Side-chain changes in a nanobody modelled against HxlR

The starting design was a 116-residue nanobody (VHH), modelled against a largely helical surface of the HTH-type transcriptional activator HxlR from Bacteroidota. Every structure and binding outcome described here was computed, and nothing was measured. Residues are numbered sequentially along each chain, not by an antibody scheme.

Target sequence: MRKESSANLENETILRDYCQAMKTLQLFSGRWKISILFAIYSSVKTYTELKSLLPNVSDRMLAKQLNELITDRLLEKEKTKTTSSYRLTSRGRNICKLLELLRTFEDEKS

Starting nanobody sequence: EVQLQASGGGLVQAGGSLRLSCAASRSISGIRASGWYRQAPGKQRELVASIFELGSTIYPDSVKGRFAISRDNAENTVYLQMNSLKPEDTAVYYCNTVTEGQREFWGQGTQVTVSS

Predicted starting complex, target first:
Amino acid sequence: MRKESSANLENETILRDYCQAMKTLQLFSGRWKISILFAIYSSVKTYTELKSLLPNVSDRMLAKQLNELITDRLLEKEKTKTTSSYRLTSRGRNICKLLELLRTFEDEKS
Amino acid sequence: EVQLQASGGGLVQAGGSLRLSCAASRSISGIRASGWYRQAPGKQRELVASIFELGSTIYPDSVKGRFAISRDNAENTVYLQMNSLKPEDTAVYYCNTVTEGQREFWGQGTQVTVSS
């Protein structure tokens, strides 16, 4: 493996470590994550309910996005005998409040 | 004890409209979201519309542009305006309200039947 730009890699790492806003933005960077978060913000959701809201997402991609949100501690999974439900952590709810403010900022000009 | 009453369902021809109402028996403090869900026979209940504390809304693609959720300023009633109805919209429609503490209140269902 060549070192394609180790100084550039170090600079990017340092910048990310110092910029907490960038870390927050990365928590919901991804094609589906904002939609998933808002859906669960409205109420606890099962996997099937989320799939119906996102008809173009594959099962593999939806599972990947949900696992990433759980790893980032924005969601938690609750199992039943036959289904899994997803609810927001307090960290996830705080992110959703920020996202709602962003949406209403856009809507204020309409 | 809060009760949610969903009403306004009925039989309508395809292309028609209905307006559903969800009235709370008393005001609810700390509302995070209110919403409408539907369940057709043999299917899972699915989200149809949500309105959040600051007034933003979400809709699945299957109803976007046809359905509109709104909220009375008195905070006791949430509406779902359903336009351009299709037979696949036939379902029992339920409303809910979710608080900041994640407590959920659900109404009884109201049947919507769309004939071709």

The nanobody's CDR2 lay across two target helices, with F52 against the target's F38, Y41, S42 and E100, and with L54 and S56 hydrogen-bonded to that glutamate. In CDR1, R32 and A33 met the target's Y41 and S42, while V98 and E104 of CDR3 rested on the target's S43. The framework also took part, its Y37 bonding to the target's S43 and K45. Each variant was built on the best design so far, the incumbent, and compared with it.

1. The first variant was F52S/V98N. The binder's F52 had packed against the target's F38, Y41, S42 and E100, and V98 against the target's S43. Computed binding went down, and the starting design stayed. No reliable pose emerged. Replacing two hydrophobic side chains with polar ones probably cost packing, though the changes could not be separated.

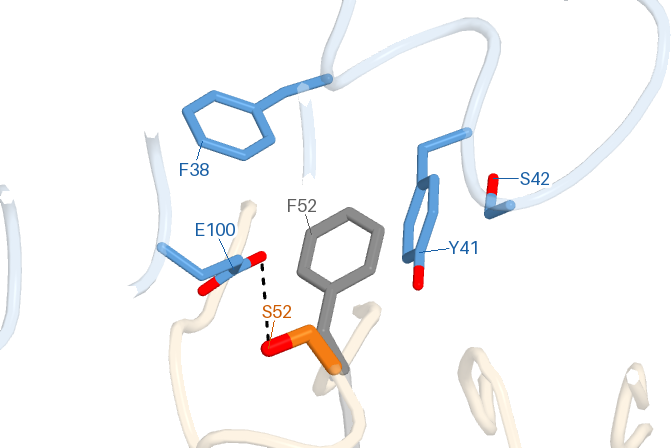
F52S beside target residues F38, Y41, S42 and E100, with the old side chain gray, the new one orange and the target blue, as in all close-ups. Here and below, any dashes link polar atoms that lie close in one sampled model; some don't hold up in repeat predictions, and the text doesn't count them.

2. L54S/V98S altered the same valine and the binder's L54, which packed on the target's E100 and L101 and bonded to that glutamate through its backbone. The variant was inferior by the score and was dropped. It could not be placed with confidence, perhaps because serine offers little nonpolar surface at either site.

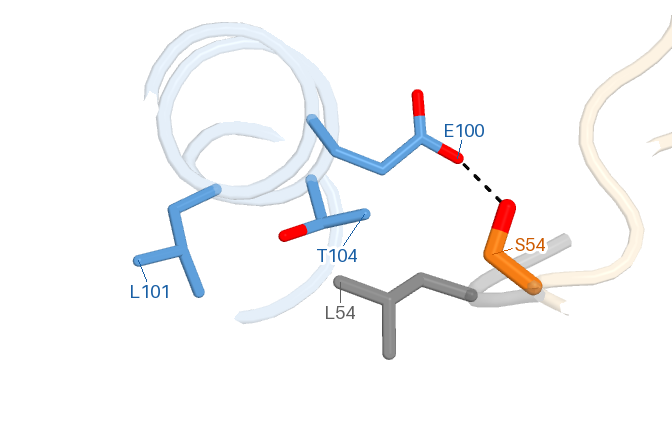
L54S with target residues E100, L101 and T104.

3. E104Y replaced a CDR3 glutamate that lay against the target's S43 and hydrogen-bonded to the backbone of its V44. The modelled interaction got weaker, leaving the incumbent in place. The pose became uncertain after this single change, suggesting that a bulky phenol cannot stand in for a carboxylate accepting a bond from the target's loop.

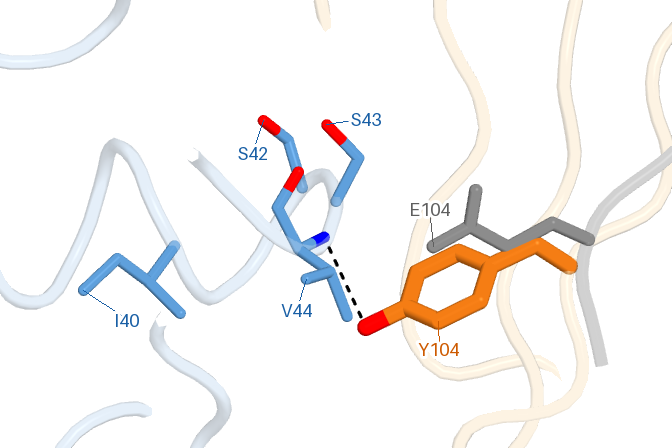
E104Y with target residues I40, S42, S43 and V44.

4. F52W/S56I changed the phenylalanine beside the target's F38 and Y41, and the serine bonded to the target's E100. Computed binding fell, and neither change was kept. No dependable pose was found. Tryptophan may have been too large, and isoleucine has no hydroxyl to offer the glutamate; either could have been responsible.

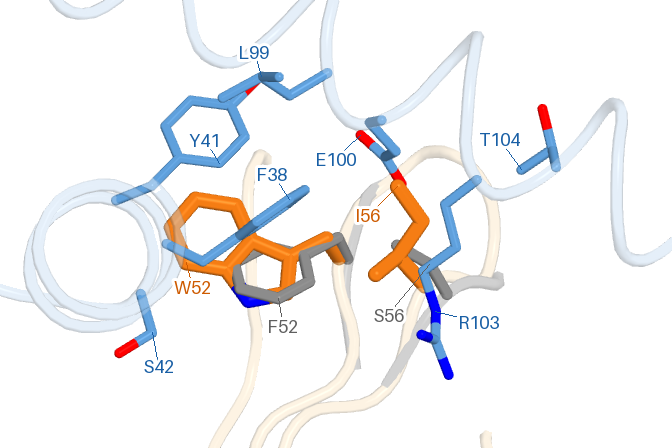
F52W/S56I laid onto the earlier design's pose, with target residues including F38, Y41, E100 and R103.

5. S56T altered only the binder serine that hydrogen-bonded to the target's E100. This variant was superior by the score and became the incumbent. Threonine kept that bond, added another through its backbone, and packed on the target's E100 and R103. The binder's Q102 gained a bond to the target's R93, while F52 lost its contact with the glutamate and T57 its backbone bond to the target's R103. The likely advantage was a methyl group for packing with no sacrifice of the hydroxyl.

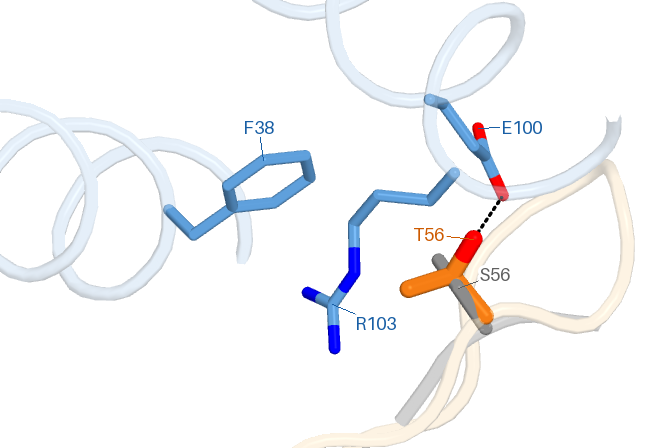
S56T with target residues F38, E100 and R103.

6. Next came R32Q/Y59R. The binder's R32 packed on the target's Y41 and bonded to its backbone, close to the target's likewise positive R93; Y59 had no lasting contact. The modelled interaction got stronger, and both changes were carried forward. Q32 preserved the contacts with the tyrosine, and R59 stayed clear of the target. The binder's Q102 left the target's R93 to pack on V44 and bond to the backbones of I40 and L88. Relief of charge repulsion is a plausible reason, although R32Q was not tested alone.

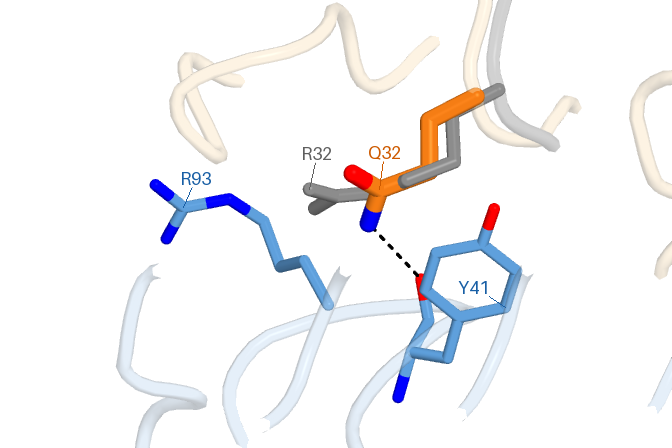
R32Q with target residues Y41 and R93.

7. E53I/L54W changed neighbours in CDR2, where E53 now only grazed the target's E100 and L54 still lay on the target's E100 and L101. Computed binding went down sharply, and the pair was discarded. There was no trustworthy pose. An indole may not fit where leucine did, but the loss of the binder's glutamate could also have mattered.

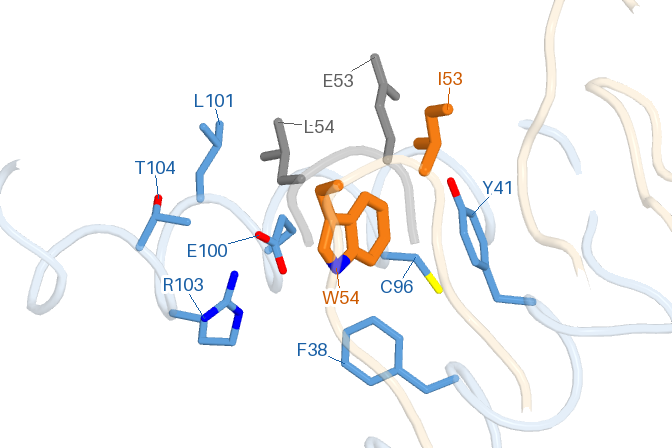
E53I/L54W with target residues including Y41, E100, L101 and R103.

8. In A33L/I58W, the binder's A33 had rested on the target's S42, and I58 had lightly brushed the target's F38, A39 and S42. The variant was far inferior by the score and was set aside. W58 bonded to the target's S35 and packed on its F38, A39 and L53, whereas L33 scarcely met the target. The binder also lost the bond from Q32 to Y41, the packing of F52 on S42 and the backbone bond from G55 to E100. The added bulk probably displaced it from contacts worth more than the new ones.

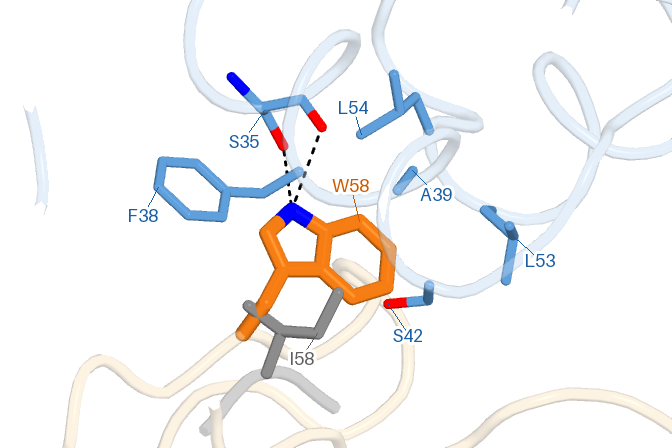
I58W with target residues including S35, F38, A39 and L53.

9. S50T added a methyl group to a binder serine in marginal contact with the target's S42. The modelled interaction weakened, so the serine was retained. T50 packed on the target's S42, and the binder's own E100 came against the target's R93. These added contacts did not explain the decline.

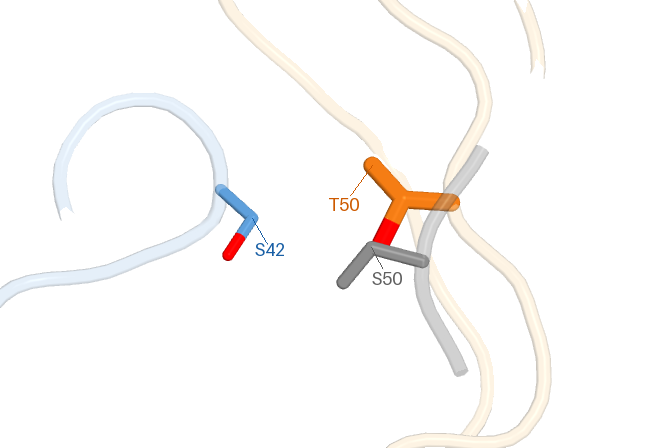
S50T with target residue S42.

10. E53D/N96Q shortened a binder residue that just reached the target's E100 and lengthened one that just reached the target's S42 and S43. Computed binding was essentially unchanged, and the incumbent stood. D53 remained peripheral, Q96 bonded to the backbone of the target's S42, and the binder's L54 gained a backbone bond to the target's R103. Both conservative changes seemed tolerated, unless their effects cancelled.

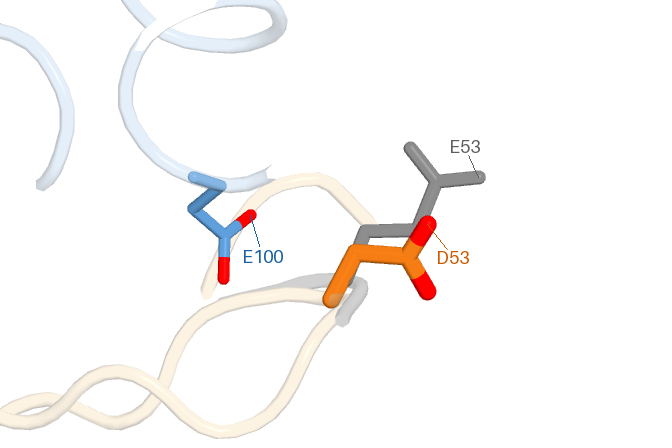
E53D with target residue E100.

11. A33E/F52Y altered the alanine on the target's S42 and the phenylalanine on its F38, Y41 and S42. The modelled interaction got much weaker, and the variant was rejected. Its pose was unresolved. A charged side chain may have been hard to accommodate in the alanine's place, and the tyrosine hydroxyl may have added crowding.

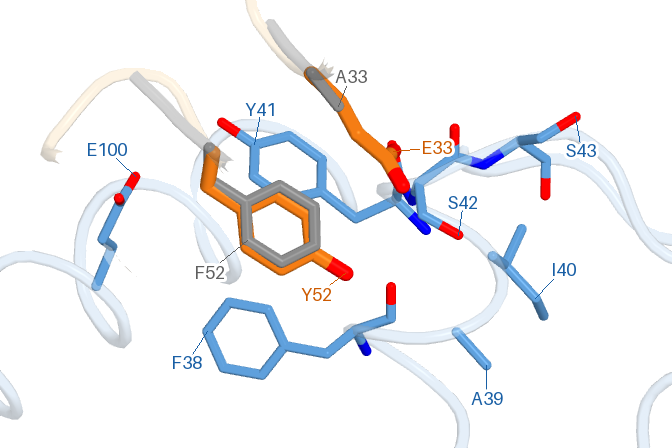
A33E/F52Y laid onto the earlier design's pose, with target residues including F38, Y41, S42 and E100.

12. T56I/I58G replaced the threonine that bonded to the target's E100 and packed on its R103, along with the isoleucine skimming its F38, A39 and S42. Computed binding dropped steeply, and the incumbent remained. No convincing pose formed. As in variant 4, position 56 had lost its hydroxyl, though glycine may also have loosened the binder's strand.

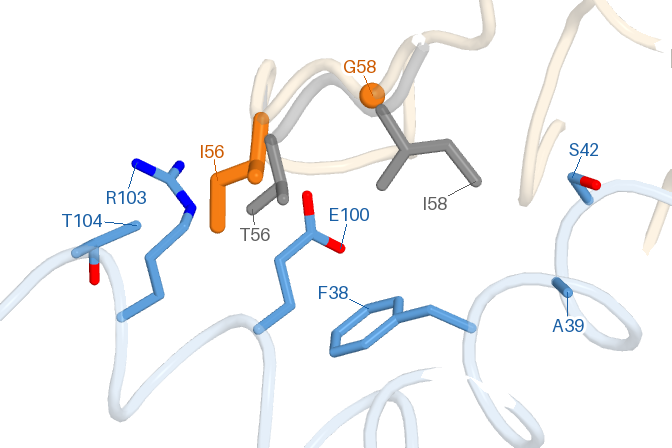
T56I/I58G laid onto the earlier design's pose, with target residues including F38, A39, E100 and R103.

13. F52M/T57I changed the phenylalanine on the target's F38, Y41 and S42, and a threonine with no persistent contact. The variant proved superior by the score and took over as incumbent. M52 packed on the target's F38 and Y41, while I57 made no stable contact. The binder's R45 formed a salt bridge with the target's E49, its Y37 packed on S43, and its L54 backbone bonded to R103. Flexible methionine may have let the interface settle while keeping hydrophobic contact, but isoleucine could have contributed by stabilizing the strand.

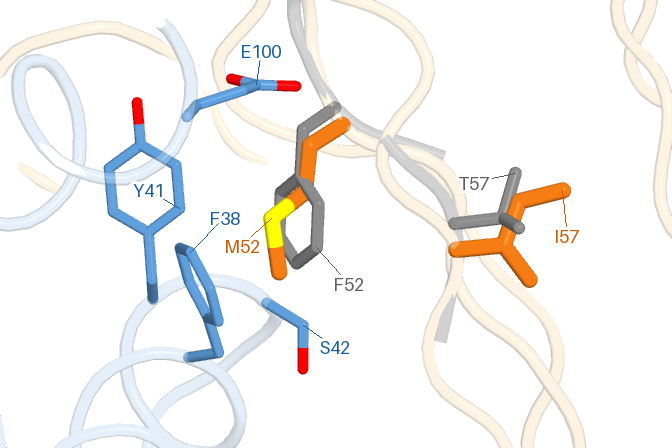
F52M/T57I with target residues F38, Y41, S42 and E100.

14. S50T/G101D combined changes at the serine bordering the target's S42 and a CDR3 glycine at the fringe of the target's R87 and R93. Computed binding was much lower, and neither was adopted. T50 packed on the target's S42, but D101 found no steady partner despite the nearby arginines. The binder's Q102 lost its bond to the target's I40 and returned to R93, and its Y37 traded packing on S43 and K45 for a bond to S43. Removing glycine may have distorted CDR3, compounding the cost of threonine.

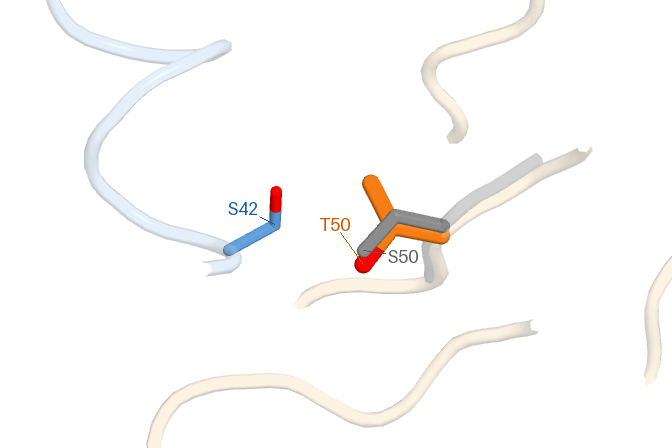
S50T with target residue S42.

15. E53D/L54P altered the glutamate at the edge of the target's E100 and the leucine that now packed on the target's E100, L101 and T104, its backbone bonding to E100 and R103. The variant was far inferior by the score and went no further. It had no assured pose. Since E53D had appeared tolerable in variant 10, suspicion fell on proline, which constrains the backbone and lacks an amide hydrogen.

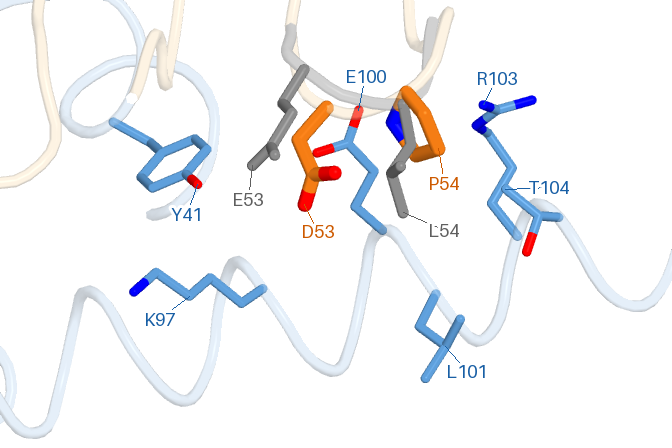
E53D/L54P laid onto the earlier design's pose, with target residues including E100, L101, R103 and T104.

16. L54I/V98L changed that same leucine and the valine, by now only lightly touching the target's Y41, S42 and S43. The modelled interaction weakened greatly, and the incumbent was kept. Again the binder could not be reliably placed. Both changes preserved hydrophobicity, so shape probably mattered at one or both sites.

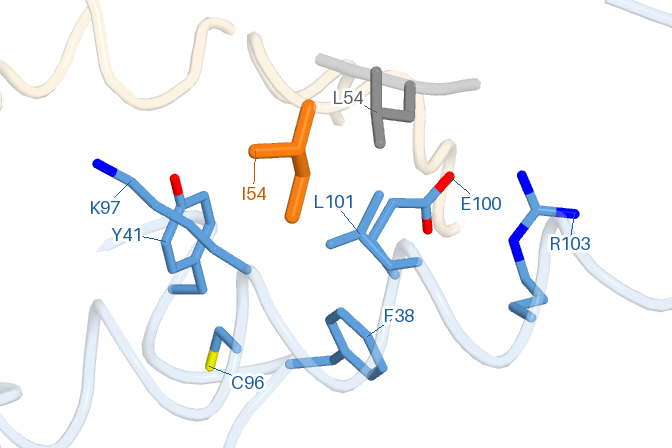
L54I with target residues including Y41, E100, L101 and R103.

17. S50T was tried alone on the newer incumbent, where the serine still made little contact with the target's S42. Computed binding went down, and the change was not kept. T50 packed on that residue, the binder's M52 on the target's E100, and its T56 on F38. The contacts again gave no explanation, though the repeated result suggested that the extra methyl group was unfavorable here.

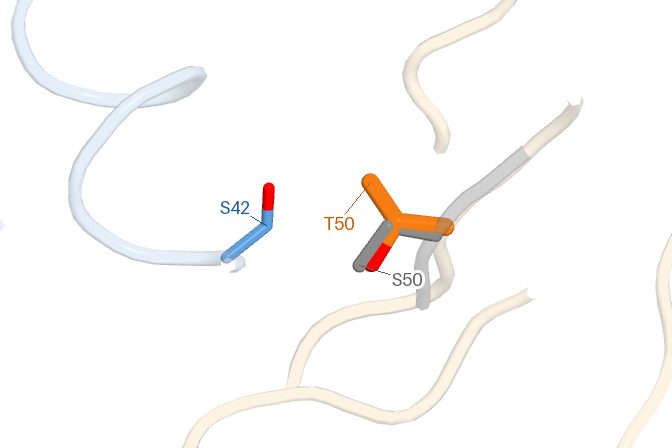
S50T with target residue S42.

18. Q32F replaced the glutamine that packed on the target's Y41 and bonded to its backbone. The variant was inferior by the score, and glutamine stayed. F32 packed on the target's Y41 and K97 but could not form the bond. The binder's Y37 lost its hold on the target's K45, although its L47 gained packing on V44 and its S50 a bond to S42. Aromatic contact apparently did not compensate for the lost polar anchors.

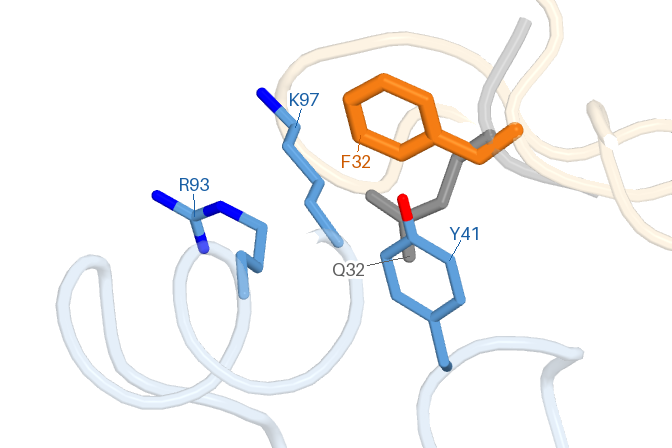
Q32F with target residues Y41, R93 and K97.

The best design overall was variant 13, carrying R32Q/F52M/S56T/T57I/Y59R. It was far superior to the starting design by the score, although its predicted interface was only moderately confident.

Final nanobody sequence: EVQLQASGGGLVQAGGSLRLSCAASRSISGIQASGWYRQAPGKQRELVASIMELGTIIRPDSVKGRFAISRDNAENTVYLQMNSLKPEDTAVYYCNTVTEGQREFWGQGTQVTVSS

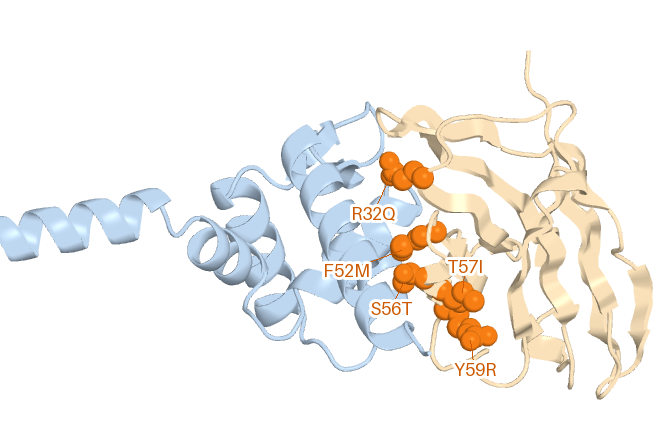
The whole final complex, with the target pale blue, the binder pale orange and side chains differing from the start as orange spheres.

The predictions favored a CDR2 fitted closely to the target's F38, Y41 and E100–T104 stretch. They preferred a small hydroxyl-bearing residue at binder position 56, threonine over serine, and a hydrophobic residue of moderate size at 52, with methionine in the best design. Every variant replacing the binder's L54 or V98 lost its pose, although each also carried another change. At binder position 32, the predictions favored a neutral hydrogen-bond donor that could reach the backbone of the target's Y41 without repelling its R93. The target's S43–K45 loop was best met by the binder's Y37, Q102 and E104, with the binder's R45 pairing with the target's E49.

The predictions argued against threonine at binder position 50, phenylalanine at 32 and tyrosine at 104. Less certainly, because the changes came in pairs, they disfavored larger residues at 33, tryptophan or glycine at 58, isoleucine at 56 and aspartate at 101. Overall, they favored modest changes that preserved the existing hydrogen bonds over bulk that merely added contact.